# Sequence Variants of a Minibinder Against Bacterial Cytidine Deaminase

The target is cytidine deaminase from bacteria.

Target sequence: MNNAFVDIQKSWDLACSARKNSYSPYSRFAVGAALTLRTGGTVTGCNVENASYGGTVCAERTAVFAAVAQGYRDFEHLVVVTETTPASPPCAFCLGVLAEFCPPDFPIYLANLKGIEKSFTLGELLPHPFQLAKNSTLL

Starting binder sequence: NSEAARRKKLRMMKKLIEAQRDKAKASGSPMDRAQLISMISRARRYAERNGFTDDKREFYRMLDDVRN

Co-folded model of the target and the binder:
């Protein structure tokens, strides 16, 4: 096994496994995510719905939150698995959270249960993210 | 890690990327193409972290080529 690179097939497999843990009784739309760390490890997430939907947390954000809670802030890529064809991109909330930690060239792989279908960079999906520079003042 | 060791790792990464590019071209597989994009992206970030600016620019060009 080459330690210089991460196996994208493994990332997809882990995202598919995480999808099975989805709590999505309201939409019946299960999503899994695999967030690969710079070190090569993986943190997974799945969507967790809330009856009001306002409390719903997407798979992408659950993976990021879990990774940060474990002390990781440097990420290599994200695989998102849905059962739709074409595969669904992350919502604006998820992209905004990713932009807090990831550069514009961060790769996001959109997959379904048959495999990876598409890739985008974060910058392609969110070209003008909200940002606060150190010591800057919002107007 | 010495700069010589870091450049040796970068050269190895480039060789593996070339091989994966040939594989993805031959297979036409979306998974092989995703693997290629992942490899170039990681090599680009490696070049950035180590101040290898020319290599970083080359990897950006490769990503543009692969993504259309």
């Amino acid at each position: 096994m080459n330690n210089a690179f991460v196996d994208i097939q493994k990332s997809w497999d882990l995202a598919c496994s995480a999808r099975k843990n989805s709590y999505s009784p309201y939409s019946r739309f299960a999503v899994g995510a695999a967030l690969t760390l710079r070190t090569g490890g993986t943190v997974t997430g799945c969507n967790v719905e809330n009856a009001s939907y306002g409390g719903t947390v997407c798979a992408e954000r659950t993976a990021v939150f879990a990774a940060v809670a474990q002390g990781y802030r440097d990420f290599e890529h994200l695989v998102v698995v849905t059962e739709t064809t074409p595969a669904s991109p992350p919502c604006a909330f998820c992209l905004g959270v990713l932009a807090e930690f990831c550069p514009p060239d961060f790769p996001i792989y959109l997959a379904n249960l048959k495999g990876i279908e598409k890739s985008f960079t974060l910058g392609e999906l969110l070209p003008h993210p909200f940002q606060l520079a150190k010591n800057s003042t919002l107007l | 890690n010495s700069e010589a060791a870091r450049r040796k790792k970068l050269r190895m990464m480039k060789k593996l990327i070339e091989a994966q590019r040939d594989k993805a071209k031959a297979s036409g597989s979306p998974m092989d193409r995703a693997q290629l994009i992942s490899m170039i992206s990681r090599a680009r970030r490696y070049a950035e972290r180590n101040g290898f600016t020319d290599d970083k620019r080359e990897f950006y060009r490769m990503l543009d080529d692969v993504r259309n």

All structures and effects reported here are computed: a structure prediction model's view of the interface, not a laboratory measurement, decided how each variant fared, and whether any of these designs really binds is unknown.

## 1. Arginine 67 to lysine

The first variant changed arginine 67 to lysine, in the loop at the binder's C-terminal end, and was predicted to be beneficial; it replaced the starting design as the current lead. Arg67 had only grazed the target, near Pro107, Ser119, Phe120, Thr121 and Glu124. Lys67 settled against the target's Thr121 and Glu124 and formed a salt bridge with Glu124. That steadier pairing of opposite charges may account for the gain, although small shifts elsewhere, including a new hydrogen bond from the backbone of binder Ala34 to target Tyr109, could also have contributed.

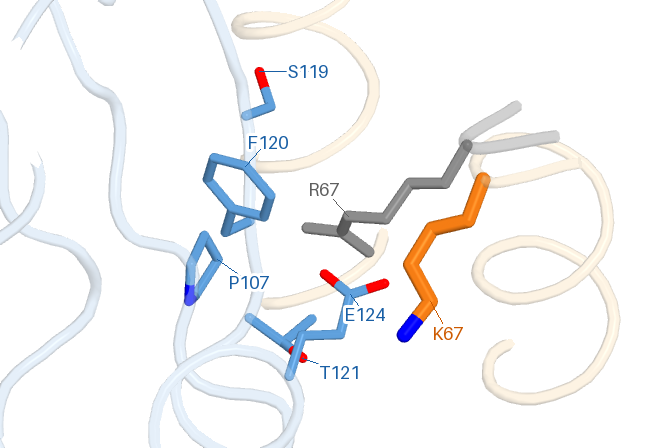
Close-up of arginine 67 to lysine, with the old side chain in gray, the new one in orange and target residues Pro107, Ser119, Phe120, Thr121 and Glu124 in blue. In every panel, a dashed line is a polar contact in that particular model; a bond that most other predictions lack is treated as absent in the text.

## 2. Arginine 42 to lysine

Changing arginine 42 to lysine, in the binder's second helix, was predicted to be neutral, so the current lead stayed in place. Arg42 hydrogen-bonded to the backbone of the target's Ala4 and Arg38 and made a salt bridge with Glu76. Lys42 kept the bond to the Ala4 backbone and stayed against Phe5 and Glu76, but the bond to Arg38 and the salt bridge were no longer seen. Lysine carries the same positive charge, which probably explains why so little changed in the prediction.

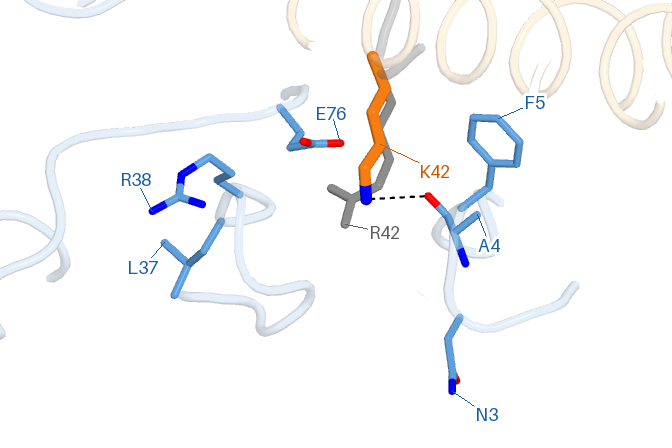
Close-up of arginine 42 to lysine, with target residues Asn3, Ala4, Phe5, Leu37, Arg38 and Glu76.

## 3. Lysine 23 to valine, methionine 31 to alanine and arginine 42 to glutamate

This variant combined lysine 23 to valine in helix 1 with methionine 31 to alanine and arginine 42 to glutamate in helix 2. By the model it was far less likely to bind, and it was not carried forward. Lys23 had no steady contact with the target. Met31 had sat among the target's Ile8, Gln9, Trp12 and Ile116, while Arg42 had paired with Glu76. The model could not place the new binder with confidence, so its contacts cannot be read. Glutamate at 42 would put a negative charge near the target's Glu76, a likely source of repulsion, but the three substitutions were not separated.

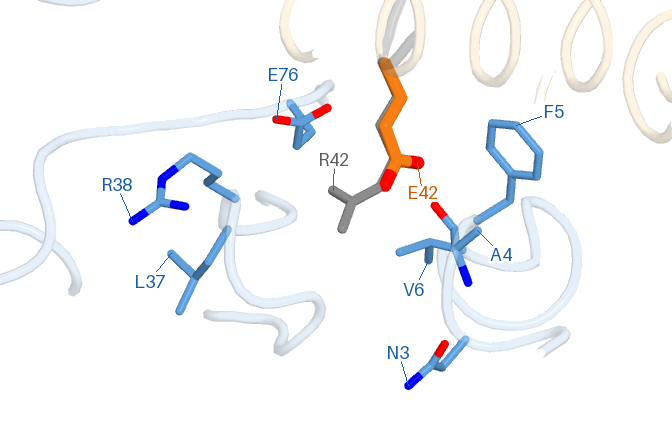
Close-up of arginine 42 to glutamate, laid onto the earlier design's pose, with target residues Asn3, Ala4, Phe5, Val6, Leu37, Arg38 and Glu76.

## 4. Arginine 33 to threonine, glutamine 35 to tyrosine and tyrosine 60 to asparagine

Here arginine 33 to threonine and glutamine 35 to tyrosine, both in helix 2, were joined by tyrosine 60 to asparagine in helix 3. Computed binding went down sharply, and the current lead was kept. Arg33 had made only slight contact with target Ser119, and Tyr60 had rested on Asp105. Gln35 had done more, its side chain hydrogen-bonding to the backbone of the target's Val6 and Ile8. No reliable placement came out for the variant. Tyrosine is bulkier than glutamine and may not have fitted that role, though the blame cannot be assigned from this combination.

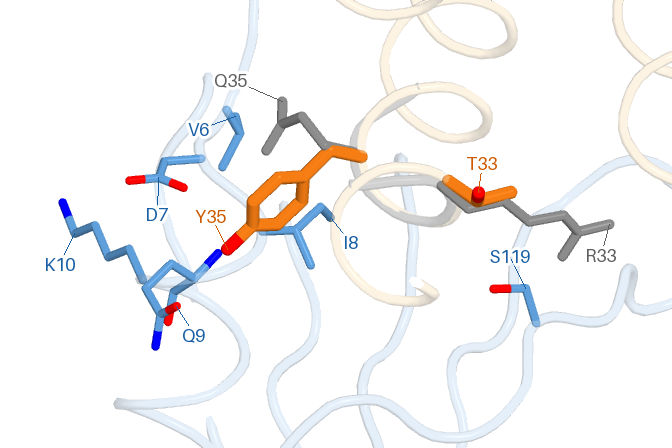
Close-up of glutamine 35 to tyrosine and arginine 33 to threonine, laid onto the earlier design's pose, with target residues Val6, Asp7, Ile8, Gln9, Lys10 and Ser119.

## 5. Arginine 44 to histidine

Arginine 44 to histidine, a single substitution in helix 2, was predicted to be strongly deleterious, and the lead did not change. Arg44 had formed a salt bridge with the target's Asp105. His44 still reached Asp105, but through a hydrogen bond only. Binder Tyr60 lost its contact with the same aspartate, and binder Ile37 and Ser38 lost contacts with target Pro107 and Ile8. Histidine is smaller than arginine and mostly uncharged at neutral pH, so a weaker hold on Asp105 is the likeliest explanation.

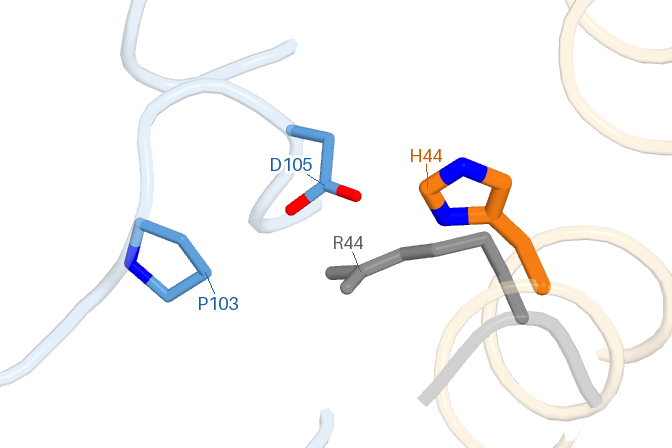
Close-up of arginine 44 to histidine, with target residues Pro103 and Asp105.

## 6. Methionine 13 to leucine, proline 30 to leucine and alanine 34 to histidine

Methionine 13 to leucine, in helix 1, was combined with proline 30 to leucine and alanine 34 to histidine, in helix 2. The model rated this variant far less likely to bind than the lead, which was retained. Met13 had lain on target Phe5, and Pro30 had come only marginally near Ile116 and Glu117. Ala34 had nestled against Tyr109 and Ile116, with its backbone hydrogen-bonded to Tyr109. The variant had no trustworthy pose. Histidine is much larger than alanine and could have crowded that close contact, but this remains an inference from a triple change.

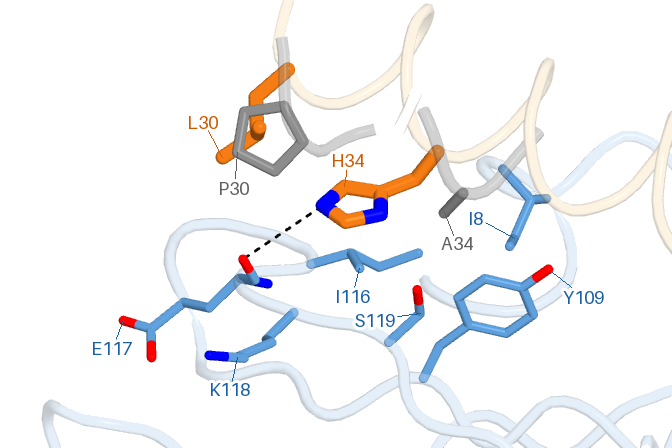
Close-up of alanine 34 to histidine and proline 30 to leucine, with target residues Ile8, Tyr109, Ile116, Glu117, Lys118 and Ser119.

## 7. Proline 30 to aspartate, methionine 39 to histidine and arginine 45 to glutamate

Three helix 2 positions changed together: proline 30 to aspartate, methionine 39 to histidine and arginine 45 to glutamate. The variant was predicted to bind much more weakly and was set aside. Pro30 had contributed little, Met39 had covered part of the target's Phe5, and Arg45 had made a salt bridge with Glu76. Again the prediction gave no dependable arrangement. Reversing the charge at 45 would set glutamate against glutamate, which plausibly hurt, but the other two changes may have mattered as well.

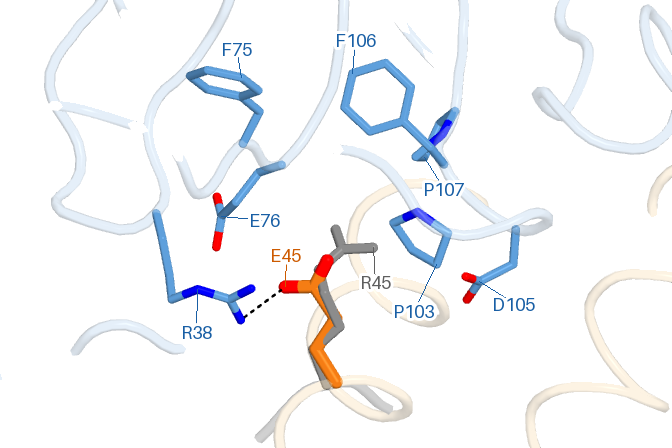
Close-up of arginine 45 to glutamate, with target residues Arg38, Phe75, Glu76, Pro103, Asp105, Phe106 and Pro107.

## 8. Isoleucine 37 to valine, serine 38 to arginine and arginine 44 to valine

This helix 2 variant carried isoleucine 37 to valine, serine 38 to arginine and arginine 44 to valine. Computed binding fell steeply, leaving the lead unchanged. Ile37 had lain against the target's Pro107 and Tyr109. Small Ser38 had touched Ile8 and Tyr109 and hydrogen-bonded to His77, and its backbone had bonded to Tyr109. Arg44 had held Asp105. The model lost confidence in the pose. Valine cannot form a salt bridge with Asp105, a probable part of the loss, though the share of each substitution is unknown.

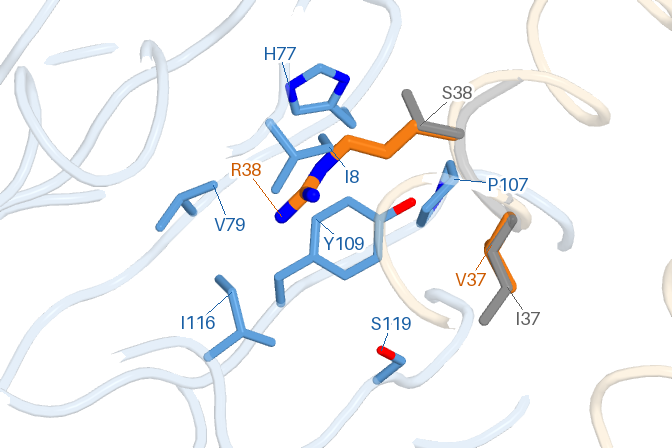
Close-up of serine 38 to arginine and isoleucine 37 to valine, laid onto the earlier design's pose, with target residues Ile8, His77, Val79, Pro107, Tyr109, Ile116 and Ser119.

## 9. Glutamine 35 to arginine, arginine 42 to threonine and arginine 45 to lysine

Glutamine 35 to arginine, arginine 42 to threonine and arginine 45 to lysine, all in helix 2, made up the next variant. It was predicted to be strongly deleterious and was not adopted. This time the contacts could be read. Arg35 still touched target Ile8 but lost both hydrogen bonds that Gln35 had made to the target's backbone. Thr42 kept a hydrogen bond to Glu76 without a salt bridge, and Lys45 bonded to the backbone of Phe75 instead of pairing with Glu76. The weakened polar and charged contacts fit the prediction, but no single change can be held responsible.

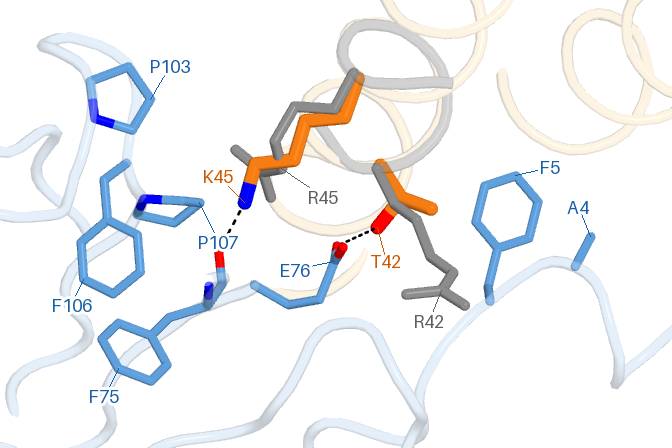
Close-up of arginine 42 to threonine and arginine 45 to lysine, with target residues Ala4, Phe5, Phe75, Glu76, Pro103, Phe106 and Pro107.

## 10. Glutamine 35 to tryptophan

Glutamine 35 to tryptophan was tested alone in helix 2 and was far less likely to bind, by the model, so the lead remained. In the lead, the Gln35 side chain hydrogen-bonded to the backbone of target Val6 and Ile8 and rested on Ile8. With Trp35 no confident placement was obtained. Tryptophan is far bulkier and less polar than glutamine, which probably makes it a poor substitute here. Because nothing else changed, the predicted loss belongs to this substitution.

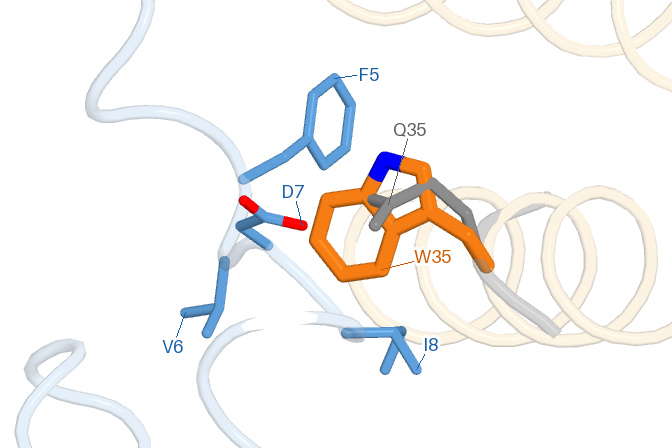
Close-up of glutamine 35 to tryptophan, laid onto the earlier design's pose, with target residues Phe5, Val6, Asp7 and Ile8.

## 11. Proline 30 to leucine

Proline 30 to leucine, taken alone at the start of helix 2, was predicted to be neutral, and the lead was kept. Pro30 had only brushed the target's Ile116 and Glu117; Leu30 rested more firmly on Glu117, while binder Lys67 lost its contact with Glu124. A greasy side chain probably gains little from a charged neighbor. The result also suggests that this substitution alone did not cause the collapse seen when it was combined with changes at 13 and 34.

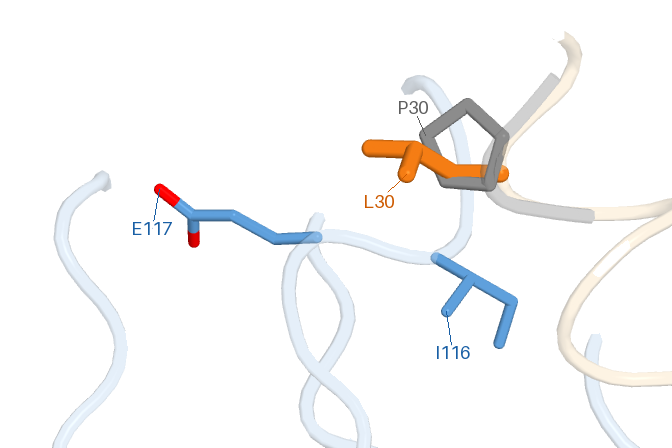
Close-up of proline 30 to leucine, with target residues Ile116 and Glu117.

## 12. Lysine 9 to glutamate, arginine 42 to lysine and alanine 43 to serine

Lysine 9 to glutamate in helix 1 was combined with arginine 42 to lysine and alanine 43 to serine in helix 2. The model rated the variant more likely to bind, and all three substitutions passed into a new current lead. Neither Lys9 nor Glu9 held a steady contact. Lys42 kept its bond to the backbone of target Ala4 and its salt bridge with Glu76, and Ser43 made slight contact with Phe5. Binder Ser38 and Ser41 gained hydrogen bonds to Tyr109 and Asp105. Since lysine 42 alone had been neutral, the gain probably needed one or both of the other changes; the contacts do not show which.

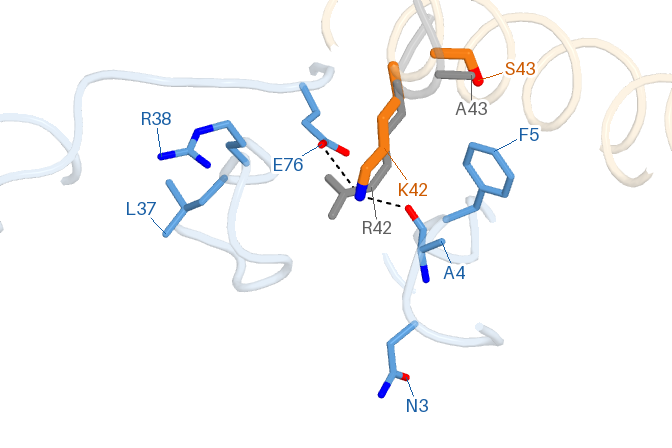
Close-up of arginine 42 to lysine and alanine 43 to serine, with target residues Asn3, Ala4, Phe5, Leu37, Arg38 and Glu76.

## 13. Methionine 31 to aspartate, alanine 34 to glutamate and glutamine 35 to glutamate

The next variant placed three acids in helix 2: methionine 31 to aspartate, alanine 34 to glutamate and glutamine 35 to glutamate. It was predicted to bind far more weakly, and the lead stood. Met31 had been surrounded by the target's Ile8, Gln9, Trp12 and Ile116, Ala34 had lain against Tyr109 and Ile116, and Gln35 had bonded to the backbone of Val6 and Ile8. The binder could no longer be positioned reliably. Negative charges are poorly suited to such a largely greasy surface, a reasonable explanation for the set as a whole.

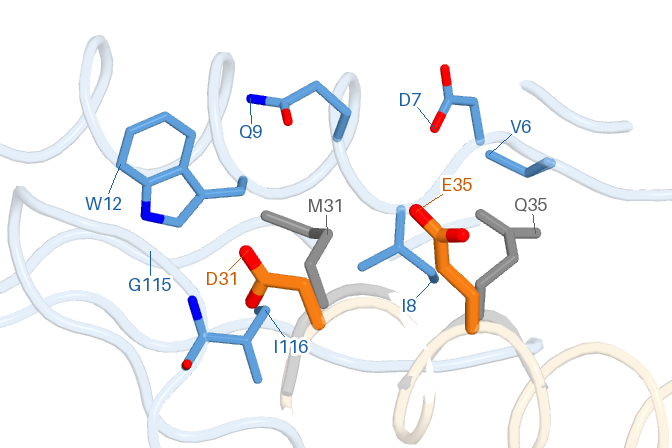
Close-up of glutamine 35 to glutamate and methionine 31 to aspartate, laid onto the earlier design's pose, with target residues Val6, Asp7, Ile8, Gln9, Trp12, Gly115 and Ile116.

## 14. Arginine 49 to glutamate

Arginine 49 to glutamate, a lone substitution toward the end of helix 2, was predicted to be beneficial and gave a new current lead. Arg49 had sat close to the target's Arg38, two positive charges near each other. Glu49 formed a salt bridge with Arg38 instead. Binder Arg45 also shifted, gaining a salt bridge with target Asp74 and moving against Arg38 while losing its bond to the Glu76 backbone. Replacing repulsion with attraction at Arg38 is the likely reason for the improvement.

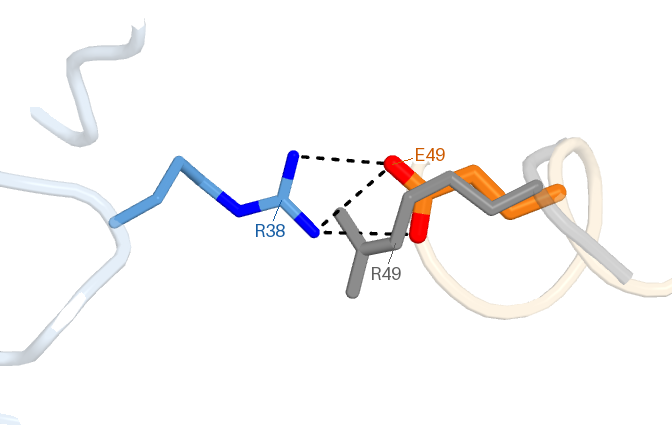
Close-up of arginine 49 to glutamate, with target residue Arg38.

## 15. Methionine 13 to threonine, serine 43 to valine and asparagine 68 to leucine

Methionine 13 to threonine in helix 1, serine 43 to valine in helix 2 and asparagine 68 to leucine at the C-terminus were introduced together. The variant was less likely to bind, by the model, and was dropped. Met13 had rested on the target's Asn3 and Phe5; Thr13 touched Met1 and Phe5. Val43 gained contact with the same two residues, and position 68 met nothing steadily before or after. Threonine offers less greasy surface than methionine, which may have cost more than Val43 returned, but the changes were not isolated.

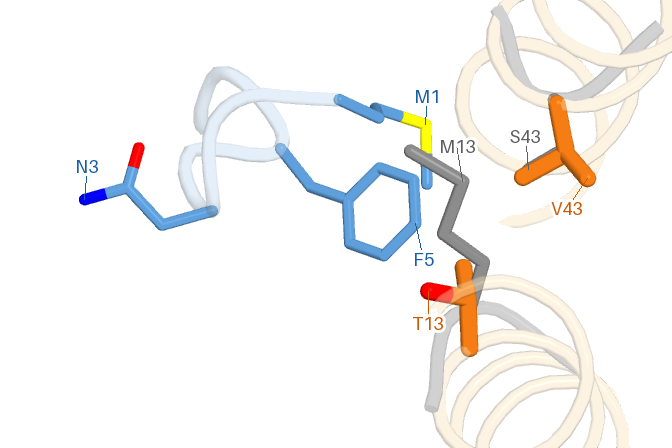
Close-up of methionine 13 to threonine and serine 43 to valine, with target residues Met1, Asn3 and Phe5.

## 16. Glutamate 9 to alanine

Glutamate 9 to alanine, in helix 1, lowered computed binding, and the lead was retained. In this lead Glu9 lay against the target's Asn3, and Ala9 made no steady contact. The hydrogen bond between binder Ser38 and target Tyr109 was also lost. Alanine is small and cannot hydrogen-bond through its side chain, so losing the polar neighbor of Asn3 is a plausible cause. As a single change, this suggests that Glu9 contributes to the predicted interface.

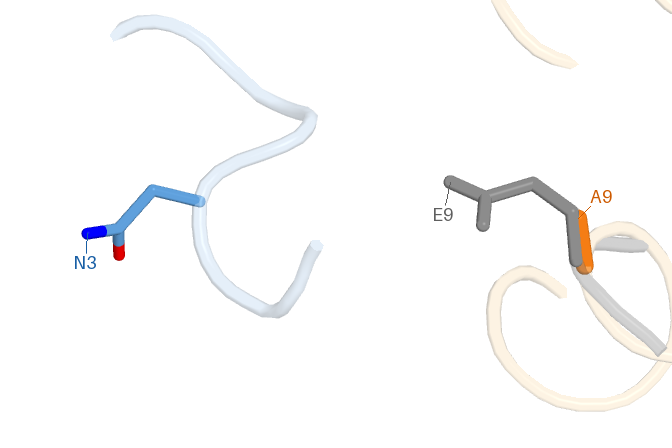
Close-up of glutamate 9 to alanine, with target residue Asn3.

## 17. Glutamate 9 to tryptophan, lysine 42 to phenylalanine and glutamate 49 to lysine

Glutamate 9 to tryptophan in helix 1 was paired with lysine 42 to phenylalanine and glutamate 49 to lysine in helix 2. The model predicted a strongly deleterious effect, and nothing was carried forward. Glu9 had touched target Asn3, Lys42 had bonded to the Ala4 backbone beside Phe5 and Glu76, and Glu49 had paired with Arg38. No credible pose was returned. Lysine at 49 would restore the clash of like charges at Arg38, a likely contributor alongside the two aromatic replacements.

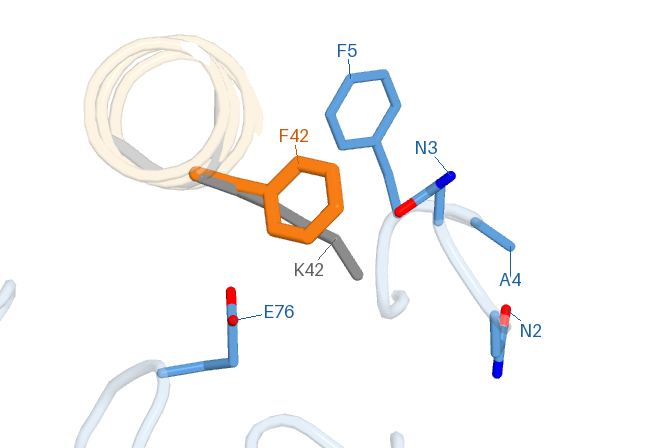
Close-up of lysine 42 to phenylalanine, laid onto the earlier design's pose, with target residues Asn2, Asn3, Ala4, Phe5 and Glu76.

## 18. Lysine 25 to arginine

Lysine 25 to arginine, near the end of helix 1, was predicted to be neutral, so the lead was unchanged. Neither side chain made a steady contact with the target. Binder Lys42 gained a hydrogen bond to the backbone of target Asn2, without any clear benefit. A swap that preserves charge, away from the interface, would be expected to matter little.

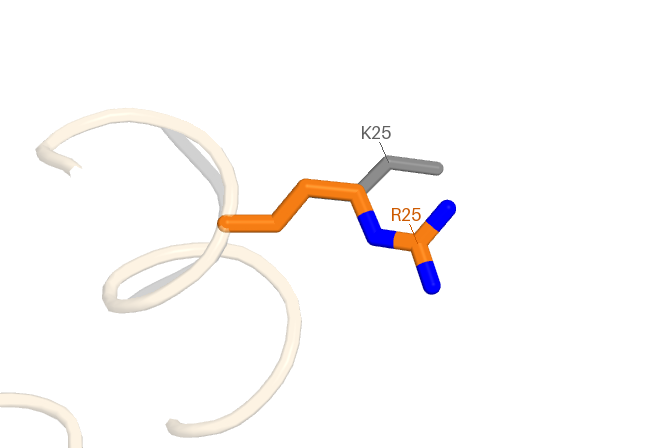
Close-up of lysine 25 to arginine, with no target residue close enough to be drawn.

## 19. Leucine 16 to asparagine, methionine 31 to valine and alanine 34 to glycine

Leucine 16 to asparagine in helix 1 was joined by methionine 31 to valine and alanine 34 to glycine in helix 2. Computed binding dropped heavily, and the lead was kept. Leu16 had covered target Phe5; Asn16 turned to Asn2 instead. Val31 only skimmed Ile8, Gln9 and Ile116 and lost Trp12, while Gly34 kept its backbone bond to Tyr109 but no side-chain contact. Binder Gln35 also lost its bond to the Ile8 backbone. Less greasy surface at all three positions probably explains the loss, though not how it divides among them.

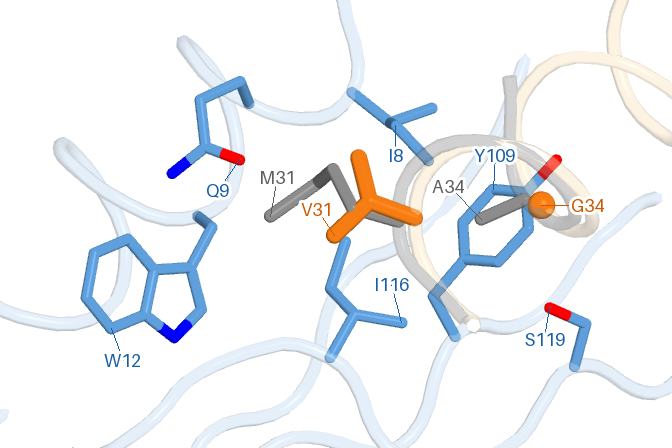
Close-up of methionine 31 to valine and alanine 34 to glycine, with target residues Ile8, Gln9, Trp12, Tyr109, Ile116 and Ser119.

## Final design

The best design overall was the arginine 49 to glutamate variant, which also carried Glu9, Lys42, Ser43 and Lys67. The model rated it far more likely to bind than the starting design.

Final binder sequence: NSEAARRKELRMMKKLIEAQRDKAKASGSPMDRAQLISMISKSRRYAEENGFTDDKREFYRMLDDVKN

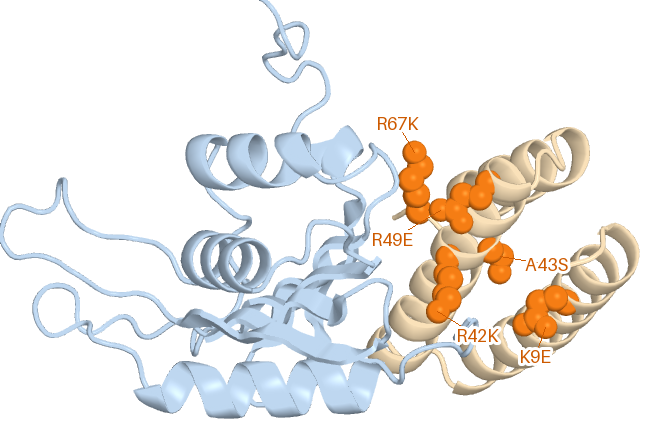
The whole final complex, with the target in pale blue, the binder in pale orange and the side chains that differ from the start as orange spheres.

## What this target wants from a binder

The predictions favor a second helix that combines greasy, polar and charged contacts. Gln35 should be kept for its hydrogen bonds to the backbone of target Val6 and Ile8: tryptophan alone was heavily penalized, and tyrosine, arginine and glutamate appeared only in failing combinations. Arg44 should stay to pair with target Asp105, since histidine alone was costly.

Around them, Met31 fills a greasy site beside Ile8, Trp12 and Ile116, and Ala34 fits closely against Tyr109 and Ile116. Every replacement tried at either position belonged to a losing set, so caution is sensible but the individual costs are unknown. The same doubt applies to Met13 and Leu16, which cover Phe5.

Charge should complement the target. Glutamate at 49 suits Arg38, where arginine was less favorable. Position 42 accepts arginine or lysine near Glu76; glutamate, threonine and phenylalanine there occurred only in losing combinations. Glu9 was preferred to alanine beside Asn3. Lys67 was preferred to arginine, although its contact with Glu124 could be lost without a clear penalty.

Positions 25 and 30 tolerated the single changes tried and offer little leverage. The main things to avoid are like charges facing each other, acids against the greasy patch, and bulky replacements for Gln35.